A phenylalanine on a β-strand is the only aromatic residue of this site, which otherwise runs mostly along a leucine-rich helix. The target is an archaeal protein containing a transcriptional coactivator p15 (PC4) C-terminal domain, and the binder is a 94-residue minibinder. Every structure and change in binding described here is predicted, not measured.

Target: MANRPIKKFKSGSLEAAIWFNERENNGEIVGFKTVSLKKSWKDKEKDVWRNETLNIRKQDIAKLLVILNKVQEELLLNKEDNENE

Starting design: SSSRRAEIRSAARANIAQQRRVLSKTKDPDTARFLREALRQNERFLSALESASSSESEESEISIAGLSESELDDILAIMALQYILLAILLISSS

Modelled complex:
């Protein structure tokens, strides 16, 4: 059967989706869920939409949040890095 | 711009509220540790933002001063992504 998203979230050019997938394992059909993150943009030269997708597992989300907070800290805060040699 | 900075403060408050909701439902200790770290960083960041927006001329070295409109837009996109990821965790915990 074709994969279909269970739920989608969108903010501007960012989209996340939860997918239900099936795999055959020893003659059994086993269901499982995956998550995708998509970023879209318009290719101005060719006037077409393009996207890139990153597939992640549920257990990866908390780690990604920590990474994004570190990026936010580097970009948002005008902090004085006292990283003296 | 002051309008963009207000958006960043609002996004930070929304993310903090959602981080607290997700944390209260998180059973995995490693995940909880990461969520607490992220929450503390956003709480400190919001406090710095609110201090900088007051008429008090304290040394607000933790501020968004000097960022271009493009940089502010990038930061808002990162915060929106955080909100989406938190929403996924919240749904997954129910």
């Amino acid at each position: 059967m074709a994969n279909r998203p269970i739920k989608k979230f969108k903010s501007g050019s960012l989209e996340a989706a939860i997918w239900f997938n099936e795999r055959e394992n020893n003659g059994e059909i086993v269901g499982f869920k995956t998550v995708s993150l998509k970023k879209s943009w318009k290719d101005k030269e060719k006037d077409v939409w393009r996207n890139e997708t990153l597939n992640i597992r549920k257990q990866d989300i908390a780690k990604l949040l920590v990474i994004l907070n570190k990026v936010q800290e580097e970009l948002l805060l005008n902090k004085e890095d006292n990283e003296n040699e | 711009s002051s309008s963009r900075r207000a958006e960043i403060r609002s996004a930070a408050r929304a993310n903090i509220a959602q981080q607290r909701r997700v944390l209260s439902k998180t059973k995995d200790p490693d995940t909880a540790r990461f969520l607490r770290e992220a929450l503390r960083q956003n709480e400190r960041f919001l406090s710095a933002l609110e201090s900088a927006s007051s008429s008090e001329s304290e040394e607000s070295e933790i501020s968004i001063a000097g960022l271009s409109e493009s940089e502010l837009d990038d930061i808002l996109a990162i915060m929106a992504l955080q909100y989406i990821l938190l929403a996924i965790l919240l749904i997954s915990s129910s």

At the outset, binder helix 4 lies against the target's helix and strands, including that phenylalanine, Phe9, while binder helix 2 meets the target's Val66, Glu73 and Leu76. Each step mutates the template, the best binder so far, and is compared with it.

## Step 1: positions 61 and 91

Swap glutamate 61 to lysine and isoleucine 91 to alanine, and predicted binding stays about the same. In helix 3, position 61 trades a faint contact with target Glu80 for faint ones with Leu76 and Leu77. In helix 4, Ile91 rests on target Lys7 and Phe9, which alanine only grazes, so this packing seems dispensable. The template stays.

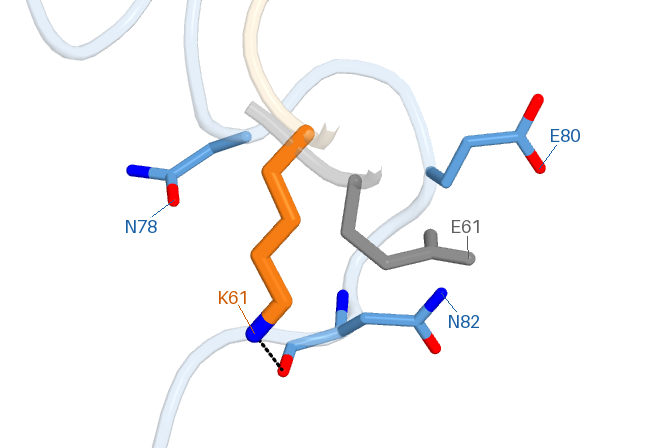
Glutamate 61 to lysine near target Asn78, Glu80 and Asn82, with the old side chain gray, the new one orange and target residues blue. The close-ups each come from a single predicted structure, whose polar contacts are dashed; the text follows the consensus of the predictions, so the two can differ.

## Step 2: positions 78 and 89

Isoleucine 78 to alanine with leucine 89 to phenylalanine is worth a look, because it impairs predicted binding. In the template's helix 4, Ile78 lies against target Leu68 and Gln72, and Leu89 against target Ile61. The mutant cannot be placed reliably, so a cavity at 78 or crowding at 89 remains a guess. Both mutations are dropped.

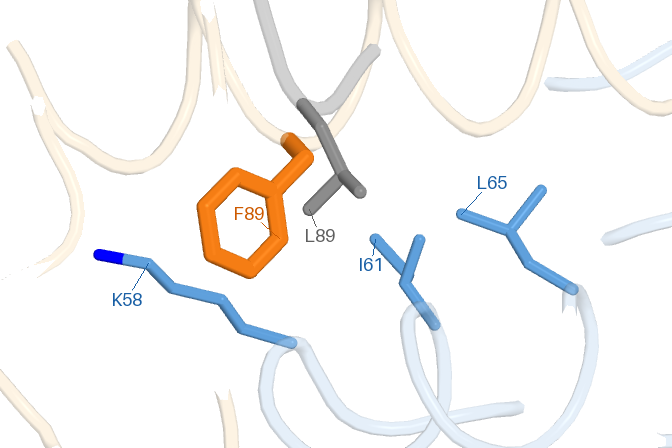
Leucine 89 to phenylalanine, with target Lys58, Ile61 and Leu65.

## Step 3: positions 65 and 79

The variant with alanine 65 to valine and methionine 79 to valine is predicted to bind much like the template, which stays. Val65 newly brushes target Lys79, and binder residue 79 skims target Gln72 either way. Both positions look peripheral, although binder Ile75 loses its contact with target Leu76.

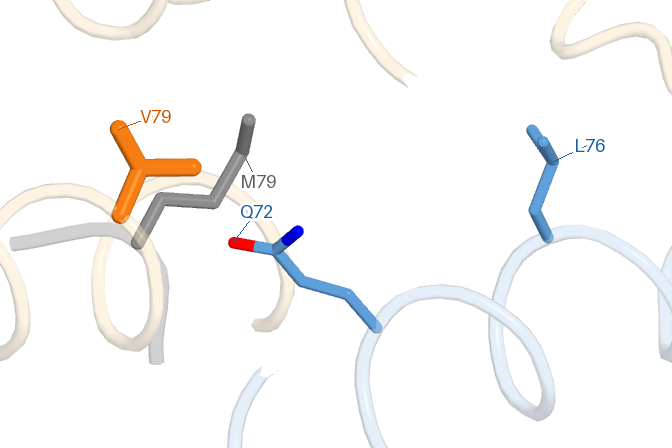
Methionine 79 to valine, with target Gln72 and Leu76.

## Step 4: positions 37 and 44

If glutamate 37 to aspartate and arginine 44 to isoleucine go ahead, the template is roughly matched in predicted binding. Helix 2 gives up Glu37's contact with target Val66 and Arg44's salt bridge to target Glu73. These may be worth little, or new contacts may compensate, such as those of binder Phe34 with target Leu65 and Asn69. Neither mutation is kept.

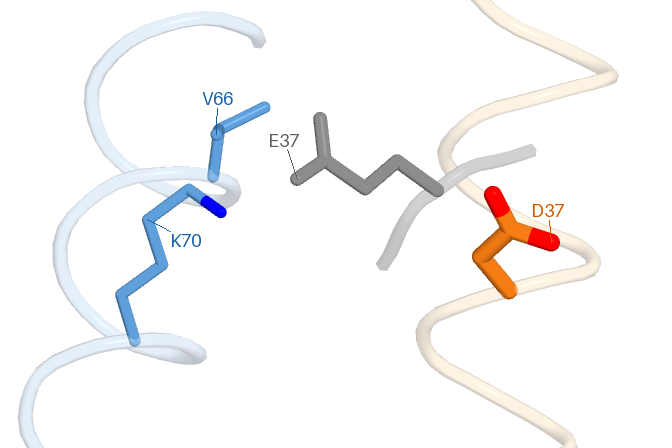
Glutamate 37 to aspartate, with target Val66 and Lys70.

## Step 5: positions 85 and 88

Swap leucine 85 to valine and isoleucine 88 to tryptophan, and the binder ends up far weaker in prediction, with no dependable placement. The template's Leu85 contacts target Leu37, Ile61, Leu64 and Leu65, and its Ile88 contacts target Phe9, Ile18, Val35 and Ile61. Valine may underfill this hydrophobic groove between helix and sheet, or tryptophan may overfill it. Both are discarded.

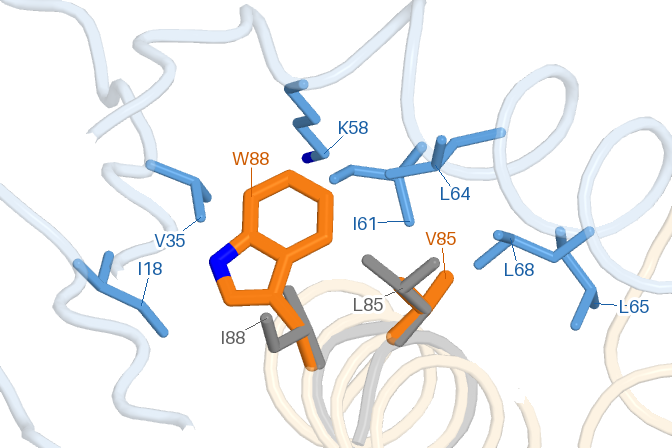
Leucine 85 to valine and isoleucine 88 to tryptophan, with target Ile18, Val35, Ile61, Leu64 and Leu65.

## Step 6: positions 63 and 89

Serine 63 to valine with leucine 89 to proline deserves attention, because it weakens predicted binding. Ser63 only grazes target Leu76, while Leu89 covers target Ile61. No reliable complex emerges, but proline, which lacks the backbone NH a helix needs, is the likelier culprit. The template stands.

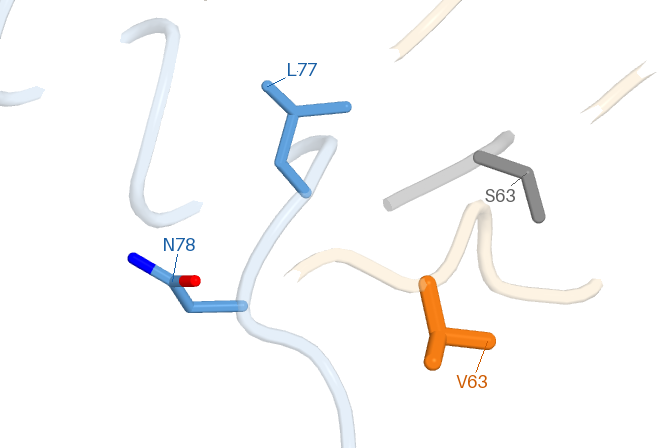
Serine 63 to valine, with target Leu77 and Asn78.

## Step 7: positions 63 and 71

The variant with serine 63 to arginine and glutamate 71 to threonine behaves as an improved binder in prediction. Arg63 makes no lasting contact here. Thr71 in helix 4 settles against target Leu75, where glutamate held nothing, and binder Ile78 gains target Val71. Threonine's methyl group plausibly suits a leucine better than a carboxylate does, though neither mutation is tested alone. Both enter the template.

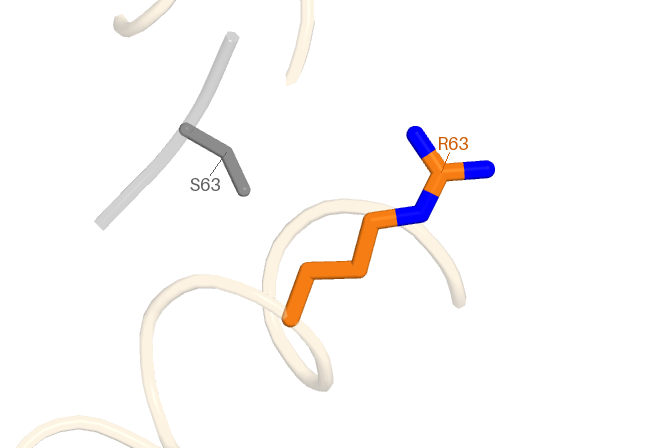
Serine 63 to arginine, with the old binder laid onto the new pose and no target residue close enough to draw.

## Step 8: positions 75 and 81

If isoleucine 75 to glutamine and leucine 81 to alanine go ahead, the template remains by far the better predicted binder. In helix 4, Ile75 covers target Leu75 and Leu76, and Leu81 meets target Leu37 and Leu68. The mutant has no trustworthy placement, but a polar amide and a small methyl probably cover these leucines poorly.

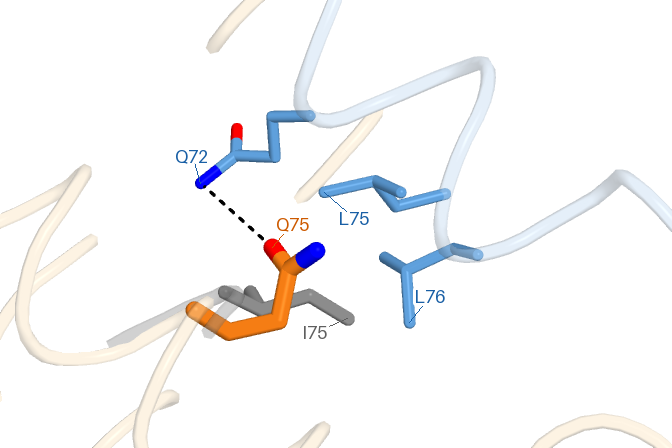
Isoleucine 75 to glutamine, with target Gln72, Leu75 and Leu76.

## Step 9: positions 48 and 83

Swap alanine 48 to tyrosine and tyrosine 83 to arginine, and the binder ends up stronger in prediction. Ala48 in helix 2 has no stable partner, whereas tyrosine reaches target Leu76 and Leu77. Position 83 goes from no lasting contact to brushing target Ser11. Burying the leucines under a ring is the likelier source of the gain, and both mutations join the template.

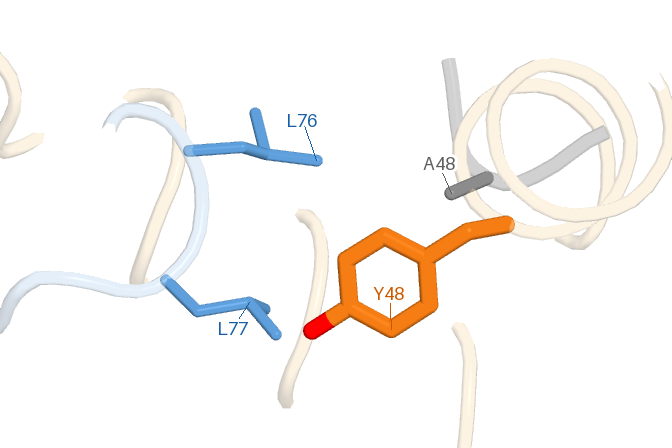
Alanine 48 to tyrosine, with target Leu76 and Leu77.

## Step 10: positions 42 and 63

Asparagine 42 to isoleucine with arginine 63 to phenylalanine is worth a look, because it hardly moves predicted binding. Ile42 cannot keep asparagine's hydrogen bonds to target Asn69 and Gln72. Arg63, by now hydrogen-bonded to the backbone of target Leu77, gives way to a ring lying on target Leu76, Leu77 and Lys79. Added packing may offset the lost bonds. The template is unchanged.

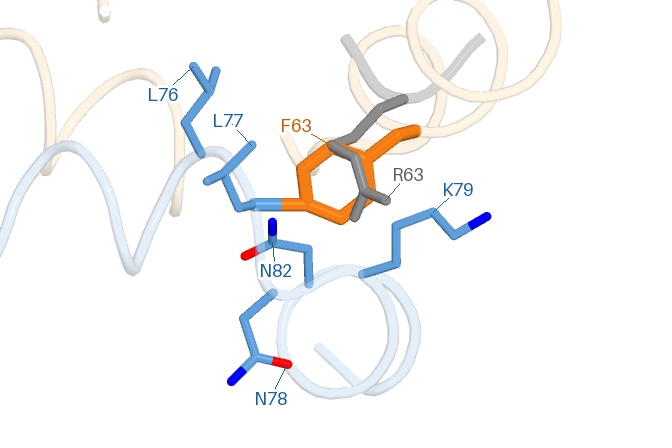
Arginine 63 to phenylalanine, with target Leu76, Leu77 and Lys79.

## Step 11: positions 56 and 87

The variant with glutamate 56 to serine and alanine 87 to lysine is about equivalent in predicted binding and is not adopted. Loop residue 56 has no steady partner in either form. Lys87 leans on target Phe9 as alanine does, presumably through the nonpolar part of its chain.

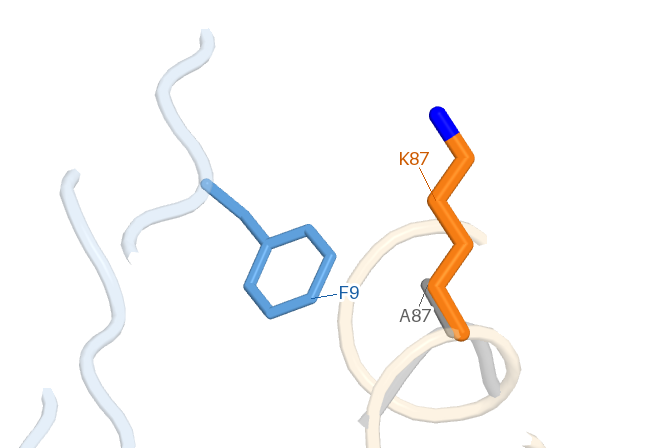
Alanine 87 to lysine, with target Phe9.

## Step 12: positions 34 and 82

If phenylalanine 34 to asparagine and glutamine 82 to methionine go ahead, predicted binding about matches the template, which stays. Asn34 keeps target Ala62 but loses Lys63 and Val66. Met82 forfeits the hydrogen bond to target Gln72, yet still covers Leu65 and Leu68 and also meets Asn69. That bond does not appear essential.

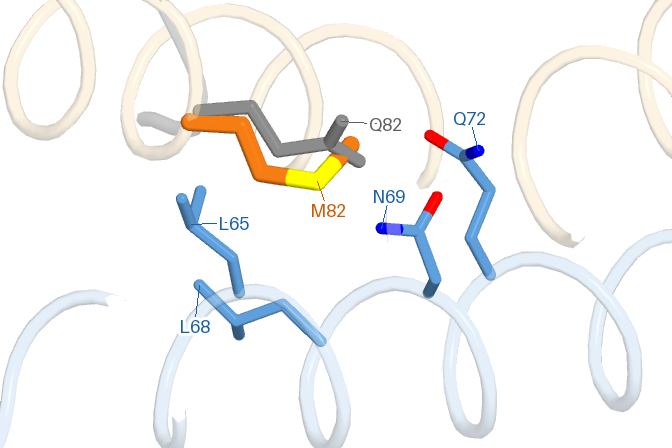
Glutamine 82 to methionine, with target Leu65, Leu68, Asn69 and Gln72.

## Step 13: positions 41 and 63

Swap glutamine 41 to glutamate and arginine 63 to serine, and the design is expected to bind much like the template. Position 41 exchanges a hydrogen bond to the backbone of target Val66 for a salt bridge with target Lys70, while Ser63 lets go of target Leu77. Unless these effects cancel, Arg63 matters little, which points to Thr71 in step 7. Neither mutation is kept.

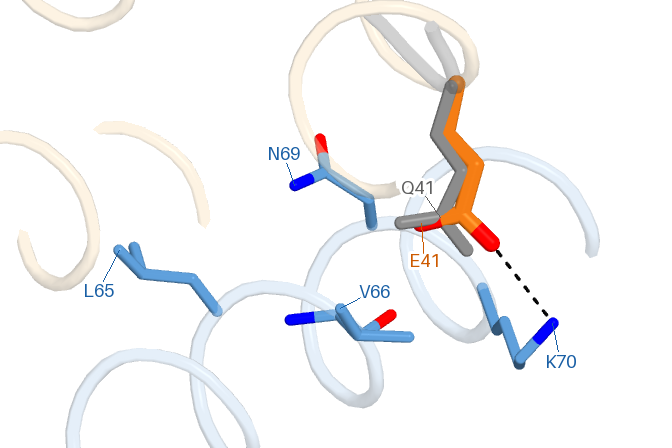
Glutamine 41 to glutamate, with target Val66, Asn69 and Lys70.

## Step 14: positions 45 and 63

Phenylalanine 45 to leucine with arginine 63 to aspartate merits a look, because it impairs predicted binding. Phe45 spans target Gln72, Glu73 and Leu76, and leucine misses Glu73. Asp63 loses target Leu77 and only skims Leu76. Since serine and phenylalanine seem tolerated at 63, the smaller side chain at 45 or the new negative charge may be responsible. The template stands.

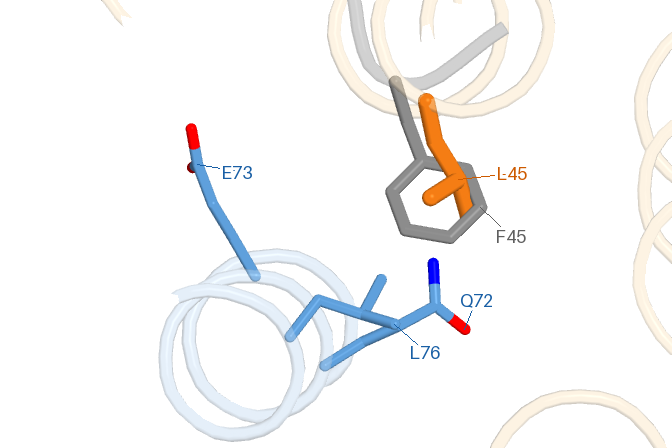
Phenylalanine 45 to leucine, with target Gln72, Glu73 and Leu76.

## Step 15: positions 82 and 83

The variant with glutamine 82 to valine and arginine 83 to methionine is a compromised binder in prediction and is dropped. Val82 retains target Leu65 and Leu68 without the bond to Gln72, and Met83 loses a faint contact with target Ser11. Methionine at 82 also lacks that bond, so valine's short, β-branched shape, less comfortable in a helix, is a more plausible cause.

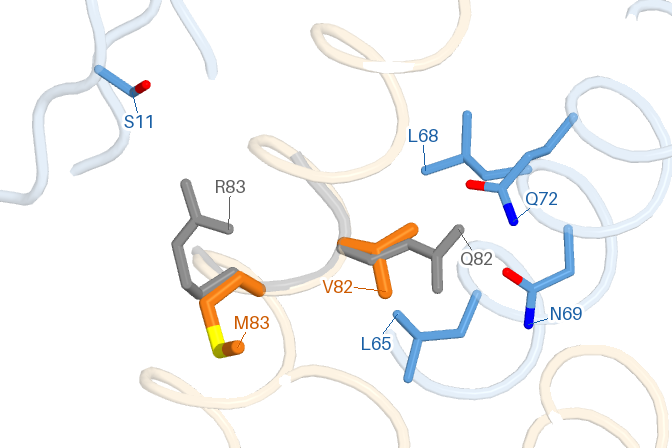
Glutamine 82 to valine and arginine 83 to methionine, with target Ser11, Leu65, Leu68 and Gln72.

## Step 16: positions 82 and 85

If glutamine 82 to threonine and leucine 85 to tyrosine go ahead, the template remains the better predicted binder. Thr82, also β-branched, keeps only target Leu65. Tyr85 adds target Ile56 and Leu68 to leucine's partners, but may push bulk and a hydroxyl into a nonpolar groove. Touching more residues need not mean fitting better.

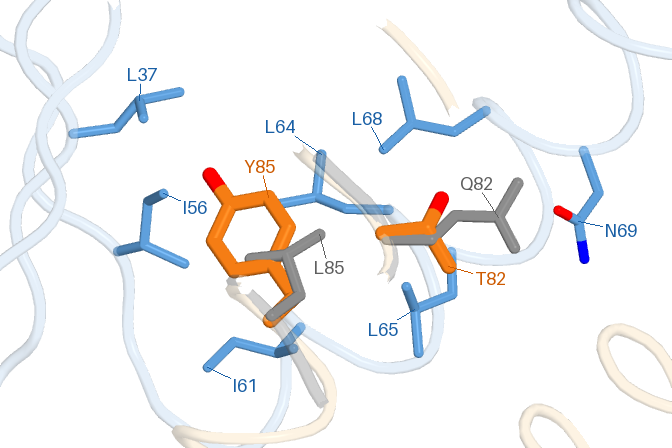
Glutamine 82 to threonine and leucine 85 to tyrosine, with target Ile56, Ile61, Leu64, Leu65 and Leu68.

## Step 17: positions 49 and 92

Swap leucine 49 to valine and serine 92 to leucine, and predicted binding ends up stronger. Val49 in helix 2 sits against target Leu76, which leucine only grazes. Leu92 surrenders a backbone hydrogen bond to target Lys58 but stays against that residue and reaches Lys33 and Val35 on the sheet. Better nonpolar coverage at either end of the site could explain the gain. Both mutations enter the template.

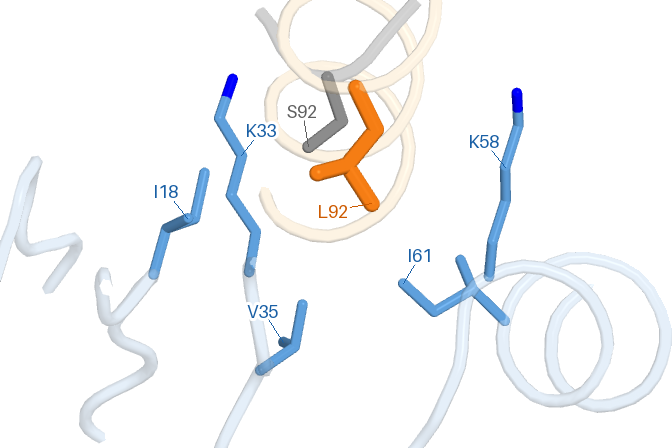
Serine 92 to leucine, with target Lys33, Val35 and Lys58.

## Step 18: positions 84 and 88

Isoleucine 84 to valine with isoleucine 88 to lysine is worth a look, because it severely impairs predicted binding. Position 84 slips from target Phe9 to Ala16. Lys88 remains among target Phe9, Ile18 and Val35 and hydrogen-bonds to the backbone of Ala17, probably poor compensation for burying a charge. Both mutations are rejected.

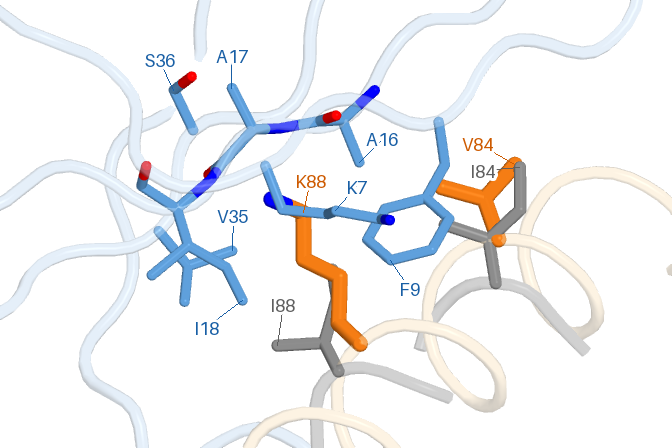
Isoleucine 84 to valine and isoleucine 88 to lysine, with target Phe9, Ala16, Ala17, Ile18 and Val35.

## The design and its target

The best design carries Tyr48, Val49, Arg63, Thr71, Arg83 and Leu92, and is predicted to bind far better than the start.

Final design: SSSRRAEIRSAARANIAQQRRVLSKTKDPDTARFLREALRQNERFLSYVESASSSESEESEIRIAGLSESTLDDILAIMALQRILLAILLILSS

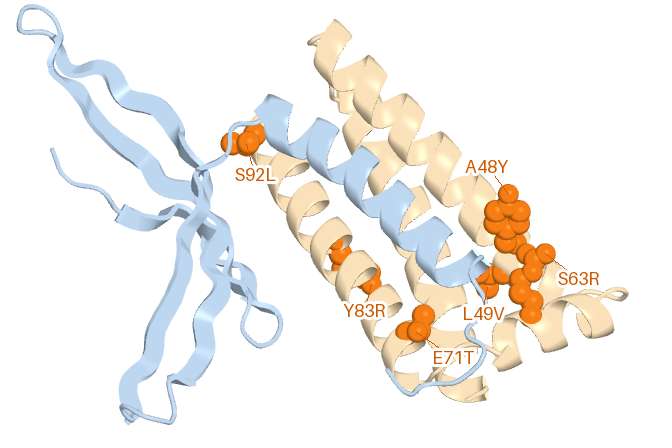
The final complex, with the target pale blue, the binder pale orange and side chains that differ from the start as orange spheres.

The predictions favor an aliphatic face on binder helix 4: Ile75, Ile78, Leu81, Leu85 and Leu89 along the target's helix, and Ile84 and Ile88 beside target Phe9. They also favor wider nonpolar coverage, with Tyr48, Val49 and Thr71 around target Leu75 to Leu77, and Leu92 by target Val35. Binder position 82 seems to prefer a long side chain such as glutamine or methionine, and position 45 may prefer a ring. Individual hydrogen bonds and salt bridges appear more negotiable.

Because the mutations come in pairs, these assignments are inferences. What the predictions disfavor most is disturbing the aliphatic face, whether by shrinking its central side chains, crowding it with rings, or introducing proline, a polar group or a buried charge.